Substitutions in a nanobody against a DUF6894 family protein

The target was a DUF6894 family protein from Acetobacteraceae, possibly a single domain of it.

Target sequence: MPRFFFDIDDGETQSTDEEGTELLDGEAASREATSVLPEIARNRRLGGNRRDLTCDVRNGGGQVIFTTSLSQVGRWLKQPLQEVS

Starting nanobody: EVQLVESGGGLVEAGGSLRLSCVASGLSVLLYRRAWFRQVPGQEREFVSHIGRNGGSTYYADSVKGRFTISRDNAKNAMYLQMNELKPDDTAVYYCAAMVPNGGSPSDSSSADFWGQGTQVTVSS

Predicted structure:
């Protein structure tokens, strides 16, 4: 089976996957990449009101063949400490 | 939700064997490196063993090398630790852990994304 590499960037660090994972094809790899981001987002707390997670899938030739991202943006419409009833 | 559940701990005499299991739930667990750590109360968690995502990359702490064997079955989302020639010093709570490739050293407990609740192993002399 072909081998795919999953590079994850959580907005603070990026690492290159050097081990890889053997999967049936690029569509299988795309599904794995898409599924992992919500799991990481639940368990990693990133600073500020924005988090951006990205997973790039590379093939055995080093080419990025798929990218997926998960973004959450919060913003105050009123400052919590300034809210007086 | 990713959950890791350890089993297989218990009481065993020195020289005996135990096999620990860690079953994970979660669709993307195949992208995680897996590890075993252990902890004696009052001490920091100690690295025991690590296995890569395809099962080909295995690492062991010096204290368990030659006695313990880590393996994984990705079809069952399971990881195993075969512990042979157990010693009283192996007494601890054993934790399984999962970590994605964007972290630090697999032997560093701070690089784990998920932890199980632990299983007790007690080795009597």
């Amino acid at each position: 089976m072909p081998r795919f590499f999953f590079d994850i960037d959580d907005g603070e660090t990026q690492s290159t996957d050097e081990e890889g994972t053997e999967l049936l094809d690029g569509e299988a790899a795309s599904r794995e990449a898409t599924s992992v981001l919500p799991e990481i987002a639940r368990n990693r707390r990133l600073g500020g009101n924005r988090r951006d997670l990205t997973c790039d899938v590379r093939n055995g030739g080093g080419q990025v063949i798929f990218t997926t991202s998960l973004s959450q943006v919060g913003r105050w419409l009123k400052q919590p400490l300034q809210e007086v009833s | 939700e990713v959950q890791l559940v350890e089993s297989g701990g218990g009481l065993v005499e020195a020289g005996g064997s135990l096999r620990l299991s860690c079953v994970a739930s979660g669709l993307s667990v195949l992208l995680y490196r897996r590890a075993w750590f252990r902890q004696v109360p009052g001490q920091e968690r100690e690295f025991v063993s690590h296995i890569g995502r395809n099962g080909g990359s295995t690492y062991y702490a010096d204290s368990v090398k030659g006695r313990f064997t880590i393996s994984r079955d990705n079809a069952k989302n399971a990881m195993y630790l075969q512990m042979n020639e157990l010693k009283p010093d192996d007494t601890a709570v054993y934790y399984c852990a999962a970590m994605v490739p964007n972290g630090g050293s697999p032997s560093d407990s701070s690089s784990a994304d998920f932890w199980g609740q632990g299983t007790q192993v007690t080795v009597s002399s």

The site comprised a helical face from Glu32 to Asn43, neighboring Arg44, strand residues Phe6 and Ile8, and an acidic loop from Thr13 to Leu23. Numbering was sequential along each chain, without an antibody scheme.

All structures and binding outcomes here were computed, not measured. Each round altered the template, the best nanobody so far, and was compared with it.

Round 1. R33L replaced a CDR1 arginine that only grazed target Glu19. The variant's predicted grip was looser than before. It had no reliable pose, and so faint an original contact did not explain the loss.

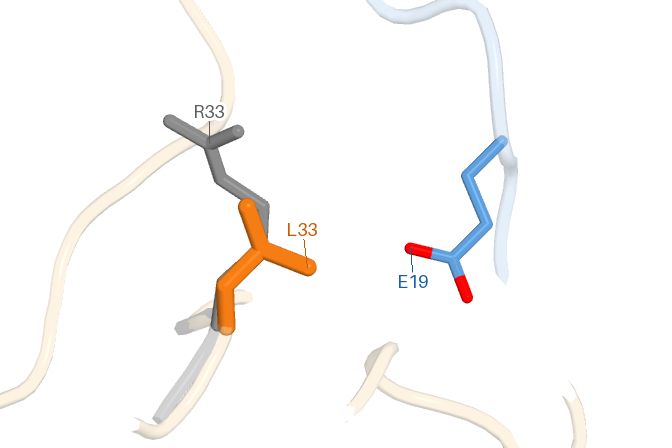
R33L beside target Glu19, with the old side chain gray, the new one orange and target residues blue. Here and below, any dashes link polar atoms that lie close in one sampled model; only those that persist from model to model count as bonds in the text.

Round 2. N54T, S110N and D113E were combined. CDR2 Asn54 had hydrogen-bonded to the target's Gly20 backbone. In CDR3, Ser110 had no steady contact, while Asp113 bonded to target Asn43 and salt-bridged Arg44. The predicted interaction was greatly weakened. No dependable pose emerged, and no single substitution could be blamed.

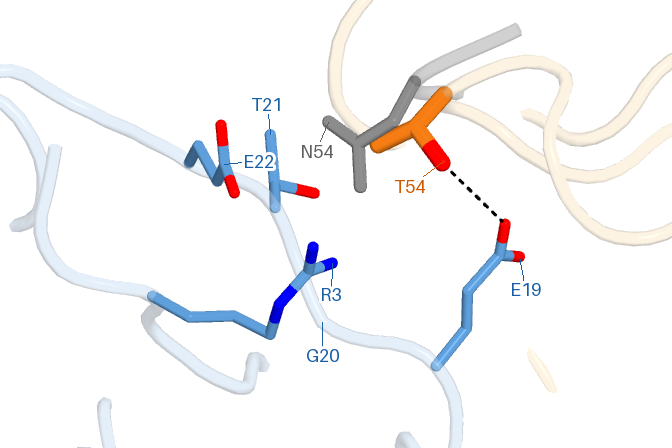
N54T near target Glu19, Gly20 and Thr21.

Round 3. Y32F and R33H changed CDR1, where Tyr32 lay against target Val36 and hydrogen-bonded to Glu39, and Arg33 brushed Glu19. The modelled complex seemed more loosely bound, and its pose was uncertain. Phenylalanine lacks tyrosine's hydroxyl, but that loss could not be separated from R33H.

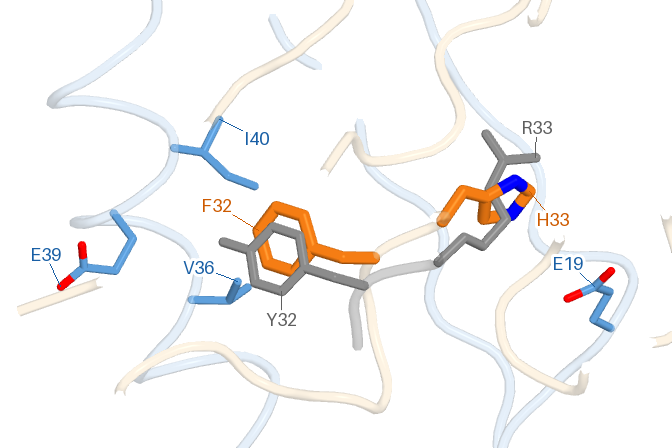
Y32F and R33H with target Glu19, Val36 and Glu39.

Round 4. R53Y replaced a CDR2 arginine that salt-bridged target Asp17 and hydrogen-bonded to Glu19, Gly20 and Thr21. The variant was expected to bind less tightly than the template. No pose was convincing; a neutral ring probably suited this acidic loop less than a flexible cation.

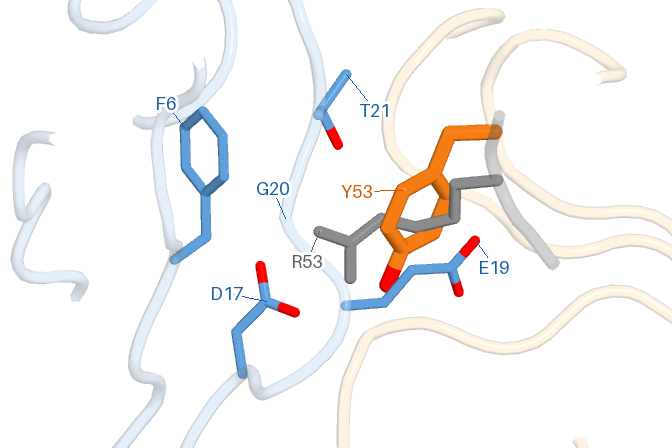
R53Y near target Asp17, Glu19, Gly20 and Thr21.

Round 5. L27M, S28L and D113I came together. In CDR1, Leu27 skimmed target Glu32 and Glu39, while Ser28 touched Val36 and hydrogen-bonded to Glu39; Asp113 held Asn43 and Arg44. The variant performed worse than the template in prediction, without a settled pose. Losing polar side chains at 28 and 113 may have contributed.

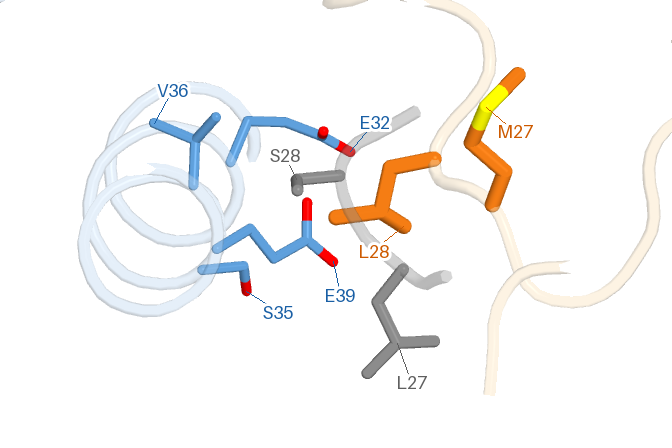
S28L and L27M with target Glu32, Ser35, Val36 and Glu39.

Round 6. G26V, S28H and Y32A altered CDR1, where Gly26 grazed target Glu39, and Ser28 and Tyr32 each engaged Val36 and Glu39. They produced roughly equivalent predicted binding, and the template stayed. Val26 and Ala32 made no steady contact, but His28 lay along target Ser35, Val36 and Glu39, its backbone bonding to Glu32. That wider coverage perhaps offset the missing tyrosine.

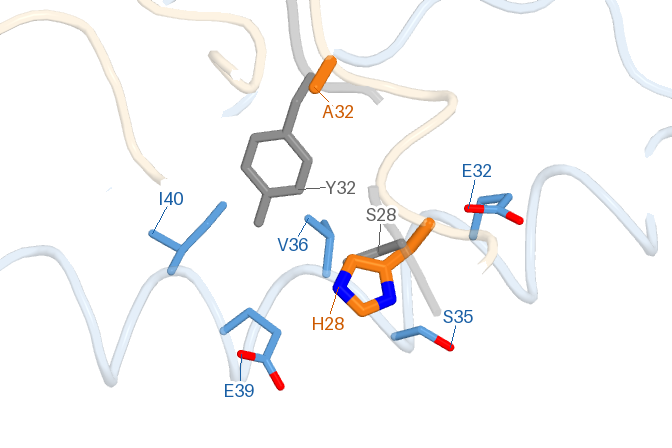
S28H and Y32A with target Glu32, Ser35, Val36 and Glu39.

Round 7. L31A, Y32R and D113H replaced the CDR1 leucine resting on target Phe6, Glu32 and Val36, the tyrosine bonded to Glu39, and the aspartate paired with Arg44. The predicted grip was about as tight as before, so the template stayed. The pose shifted: Ala31 lost contact, and binder Leu30 covered Phe6 and Val36. Arg32 took over Arg53's salt bridge to target Asp17, while His113 hydrogen-bonded to Asp10 and Arg44. Neighbors apparently inherited the vacated roles.

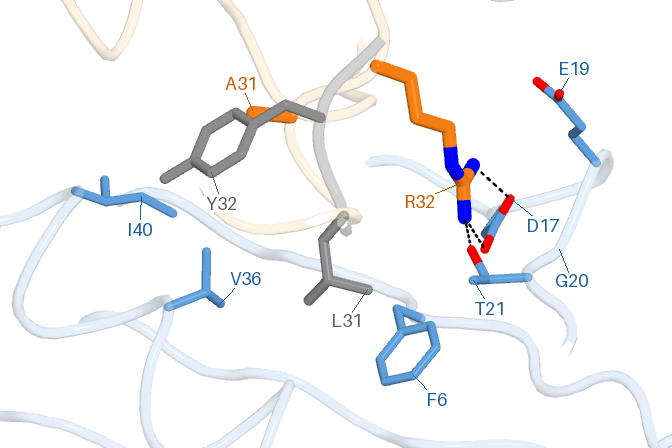
Y32R and L31A with target Phe6, Asp17, Thr21 and Val36.

Round 8. L31F, R53A, N54S and P101R were combined. Leu31 had covered target Phe6 and Val36, Arg53 and Asn54 held the acidic loop, and CDR3 Pro101 touched Ser15 and Asp17. The computed interaction was weakened, leaving no trustworthy pose. Removing the cation at 53 was one plausible cause.

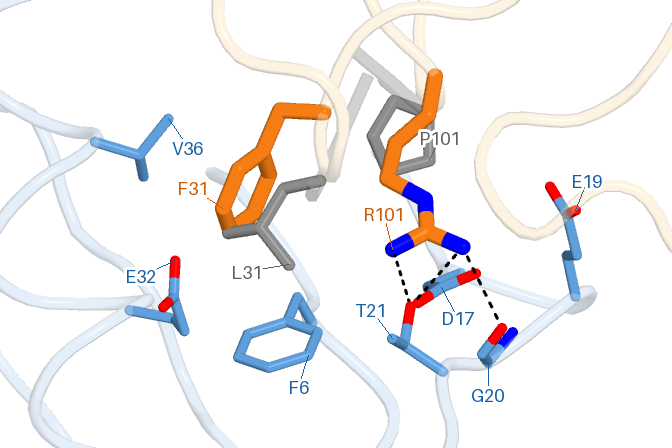
L31F and P101R with target Phe6, Asp17, Glu32 and Val36.

Round 9. S28N, R53V and N102K replaced the serine bonded to target Glu39, the arginine paired with Asp17, and a CDR3 asparagine bonded to Ser15 and Arg44. The modelled complex seemed more loosely bound, with its pose unresolved. Valine could not form the salt bridge, which may have mattered.

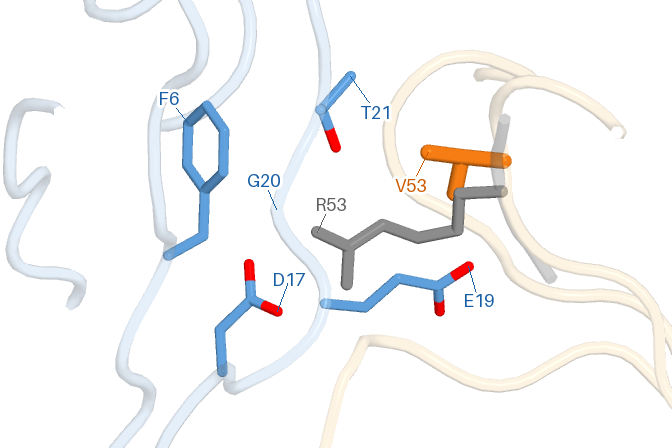
R53V near target Asp17, Glu19, Gly20 and Thr21.

Round 10. L31Y, N54G, N102Y and D113M changed Leu31 on target Phe6 and Val36, Asn54 at Gly20, and Asn102 and Asp113 at Arg44. The variant was expected to bind less tightly than the template. Without a firm pose, disruption across all the CDRs could not be apportioned.

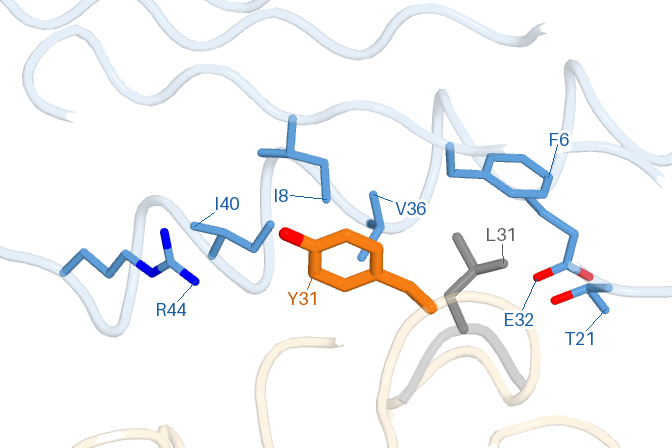
L31Y, laid onto the earlier design's pose, near target Phe6, Glu32 and Val36.

Round 11. S28N, Y32F, R53F and F114H replaced Ser28 and Tyr32, both bonded to target Glu39, Arg53 at Asp17, and CDR3 Phe114, which leaned on Glu39 and Asn43. The variant performed worse in prediction and found no reliable pose. Stripping polar groups that faced target carboxylates was a possible reason.

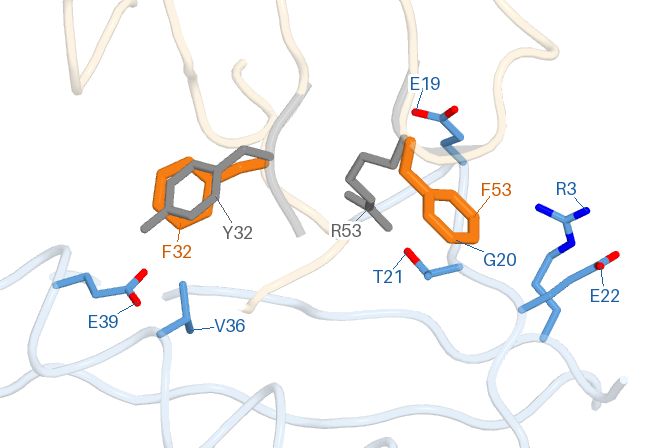
R53F and Y32F, laid onto the earlier design's pose, near target Glu19, Gly20, Val36 and Glu39.

Round 12. S28T added a methyl group to the serine that touched target Val36 and bonded to Glu39. It produced tighter predicted binding and became the template. Thr28 kept that bonding and also packed against target Glu32 and Ser35, although binder Val100 left Ile40. The methyl probably improved the fit to the helix while preserving the hydroxyl.

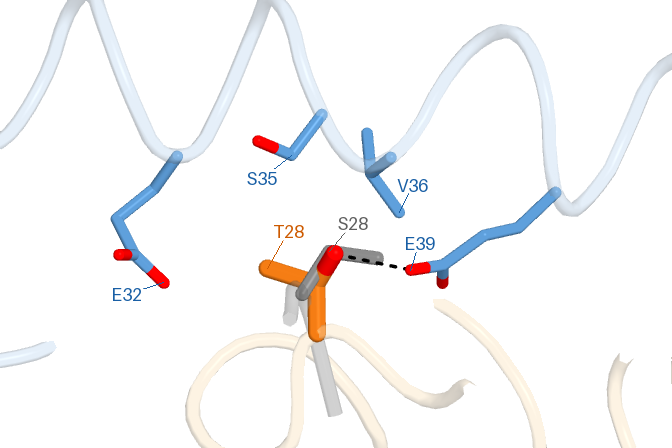
S28T with target Glu32, Ser35, Val36 and Glu39.

Round 13. G103R replaced a CDR3 glycine with no steady target contact. The predicted grip was looser than before. Arg103 pressed against target Arg44, and repulsion without a compensating polar bond may explain the loss.

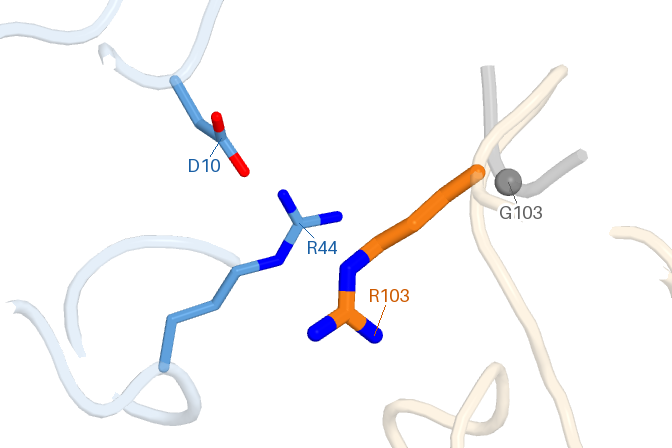
G103R with target Asp10 and Arg44.

Round 14. R53K and N54S changed CDR2, where Arg53 salt-bridged target Asp17 and Asn54 now bonded to Glu19 and Gly20. The predicted interaction was strengthened, and both entered the template. Lys53 kept the salt bridge and Thr21 hydrogen bond while adding packing on Glu19; Ser54 retained only a backbone bond to Glu19. Binder Val100 regained target Ile40. The smaller pair may have fitted the loop better while conserving charge.

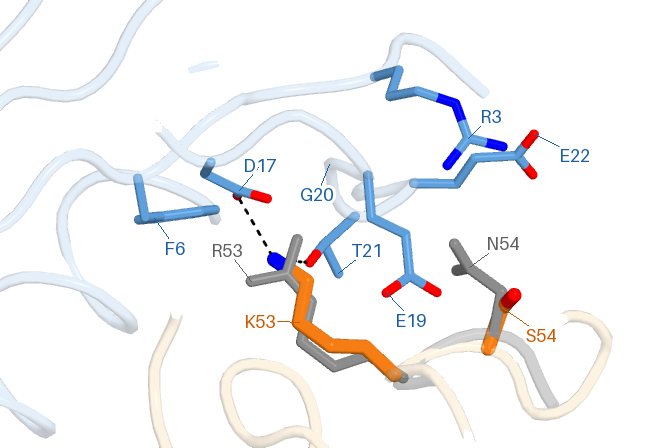
R53K and N54S with target Asp17, Glu19, Gly20 and Thr21.

Round 15. L27I, G52S, N102I and D113S were combined. Leu27 had grazed target Glu39, CDR2 Gly52 grazed Glu19, and Asn102 now only brushed Thr13, Ser15 and Arg44, while Asp113 salt-bridged Arg44. The modelled complex seemed far more loosely bound, with no credible pose. Losing the salt bridge may have contributed, though histidine had been tolerated there in round 7.

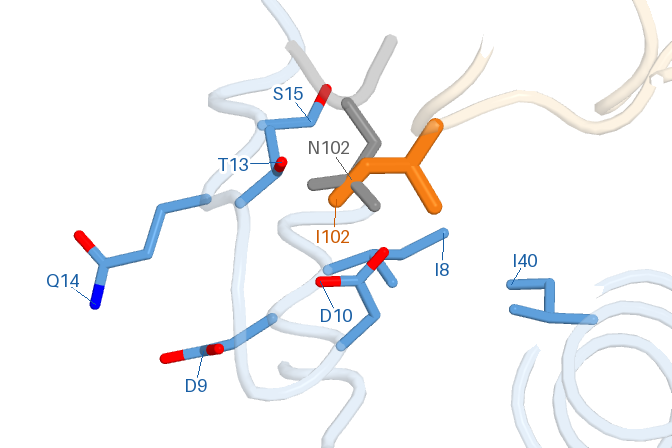
N102I near target Thr13, Gln14 and Ser15.

Round 16. T28R, S54T, G103Y and D113E replaced Thr28, bonded to target Ser35 and Glu39, Ser54 at Glu19, Gly103 skimming Thr13 to Ser15, and Asp113 at Asn43 and Arg44. The variant was expected to bind far less tightly. Yet Arg28 salt-bridged target Glu32, Thr54 bonded to Glu19, Tyr103 bonded to Thr13, and Glu113 kept Arg44. Losing the hydroxyl at 28, and Val100's contact with target Ile8, perhaps outweighed these gains.

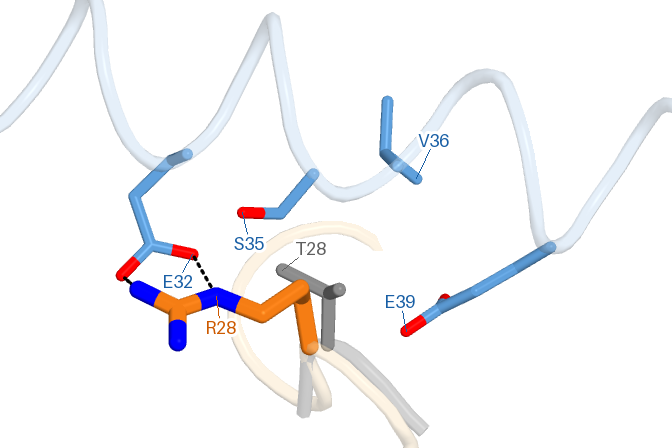
T28R with target Glu32, Ser35, Val36 and Glu39.

Round 17. V100L, G103R, S107T and D113E altered CDR3. Val100 had rested on target Ile8 and Ile40, Gly103 skimmed Thr13 to Ser15, Ser107 lacked steady contact, and Asp113 paired with Arg44. The variant performed better in prediction and became the template. Leu100 additionally reached target Ser15, Glu113 added packing on Ile40 and Arg44, and Thr107 stayed uninvolved. Arg103 again neighbored Arg44 but now bonded to Thr13. Fuller packing may have outweighed the repulsion, though no contribution was isolated.

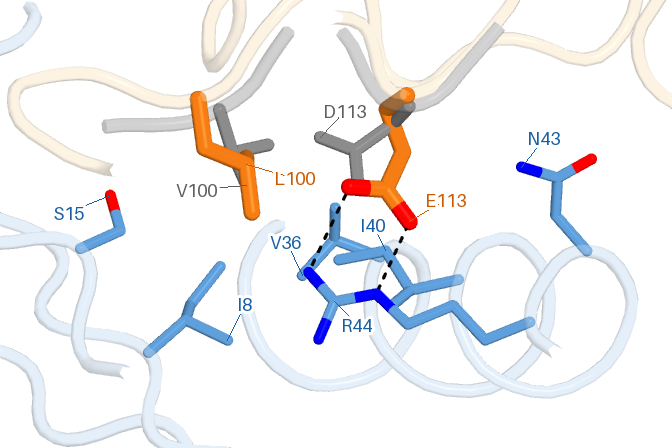
V100L and D113E with target Ile8, Ser15, Ile40 and Arg44.

Round 18. T28R and M99R replaced the threonine bonded to target Ser35 and Glu39 and a CDR3 methionine without steady contact. They produced much looser predicted binding. Arg28 again salt-bridged target Glu32 but lacked threonine's side-chain hydrogen bonds, and Arg99 found no partner. The echo of round 16 cast suspicion on T28R, although it was never tested alone.

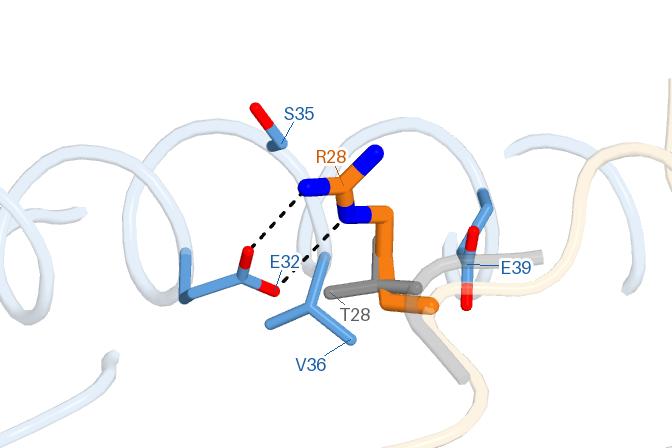
T28R beside target Glu32, Ser35, Val36 and Glu39.

Round 19. R33E, R103Q and A112V replaced Arg33, which grazed target Glu19, Arg103, bonded to Thr13 beside Arg44, and CDR3 Ala112, which lacked steady contact. The predicted grip was tighter than before, and all were kept. Gln103 hydrogen-bonded to target Thr13 and Arg44, plausibly turning repulsion into attraction. Val112 remained uninvolved, and Glu33 sat near like-charged Glu19, so their contacts explained no gain.

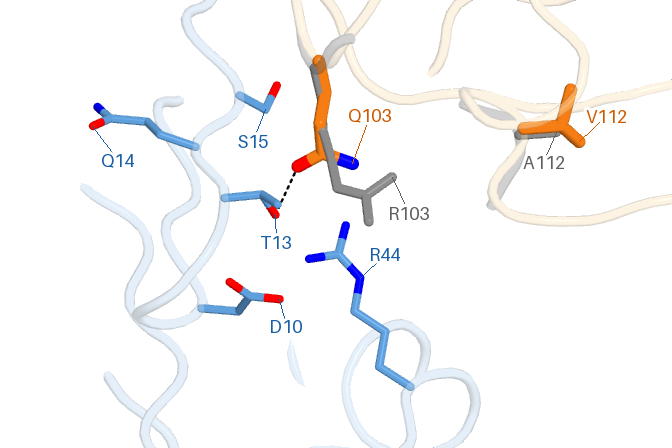
R103Q and A112V with target Thr13, Ser15 and Arg44.

The round 19 variant was best overall, predicted to bind far better than the start, with a confidently modelled interface. It carried S28T, R33E, R53K, N54S, V100L, G103Q, S107T, A112V and D113E.

Final nanobody: EVQLVESGGGLVEAGGSLRLSCVASGLTVLLYERAWFRQVPGQEREFVSHIGKSGGSTYYADSVKGRFTISRDNAKNAMYLQMNELKPDDTAVYYCAAMLPNQGSPTDSSSVEFWGQGTQVTVSS

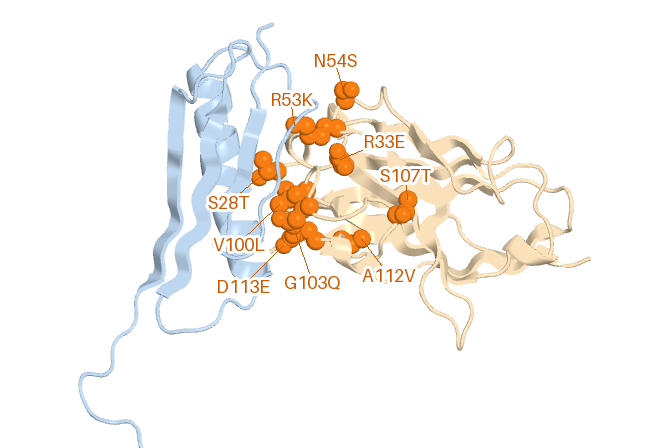
The final complex, with the target pale blue, the binder pale orange and side chains differing from the start as orange spheres.

Against the target's helix, the predictions favored a small hydroxyl side chain at binder position 28, preferably threonine, bonding to Ser35 and Glu39. They favored hydrophobic cover for target Phe6 and Val36, supplied by Leu31, and for Ile8 and Ile40, supplied by Leu100. Binder Tyr32 and Phe114 flanked Glu39, though the tyrosine was replaceable in some combinations.

The target's acidic loop was best served by a flexible cation facing Asp17, here Lys53 beside a small Ser54, with Pro101 and Asn102 following the backbone around Thr16. Near target Arg44, the predictions favored an acid at 113 and a neutral polar side chain at 103. They argued against uncharged residues at 53, leucine at 33 and an uncompensated cation beside Arg44, and less certainly against arginine at 28 and threonine at 54, which appeared only in combinations.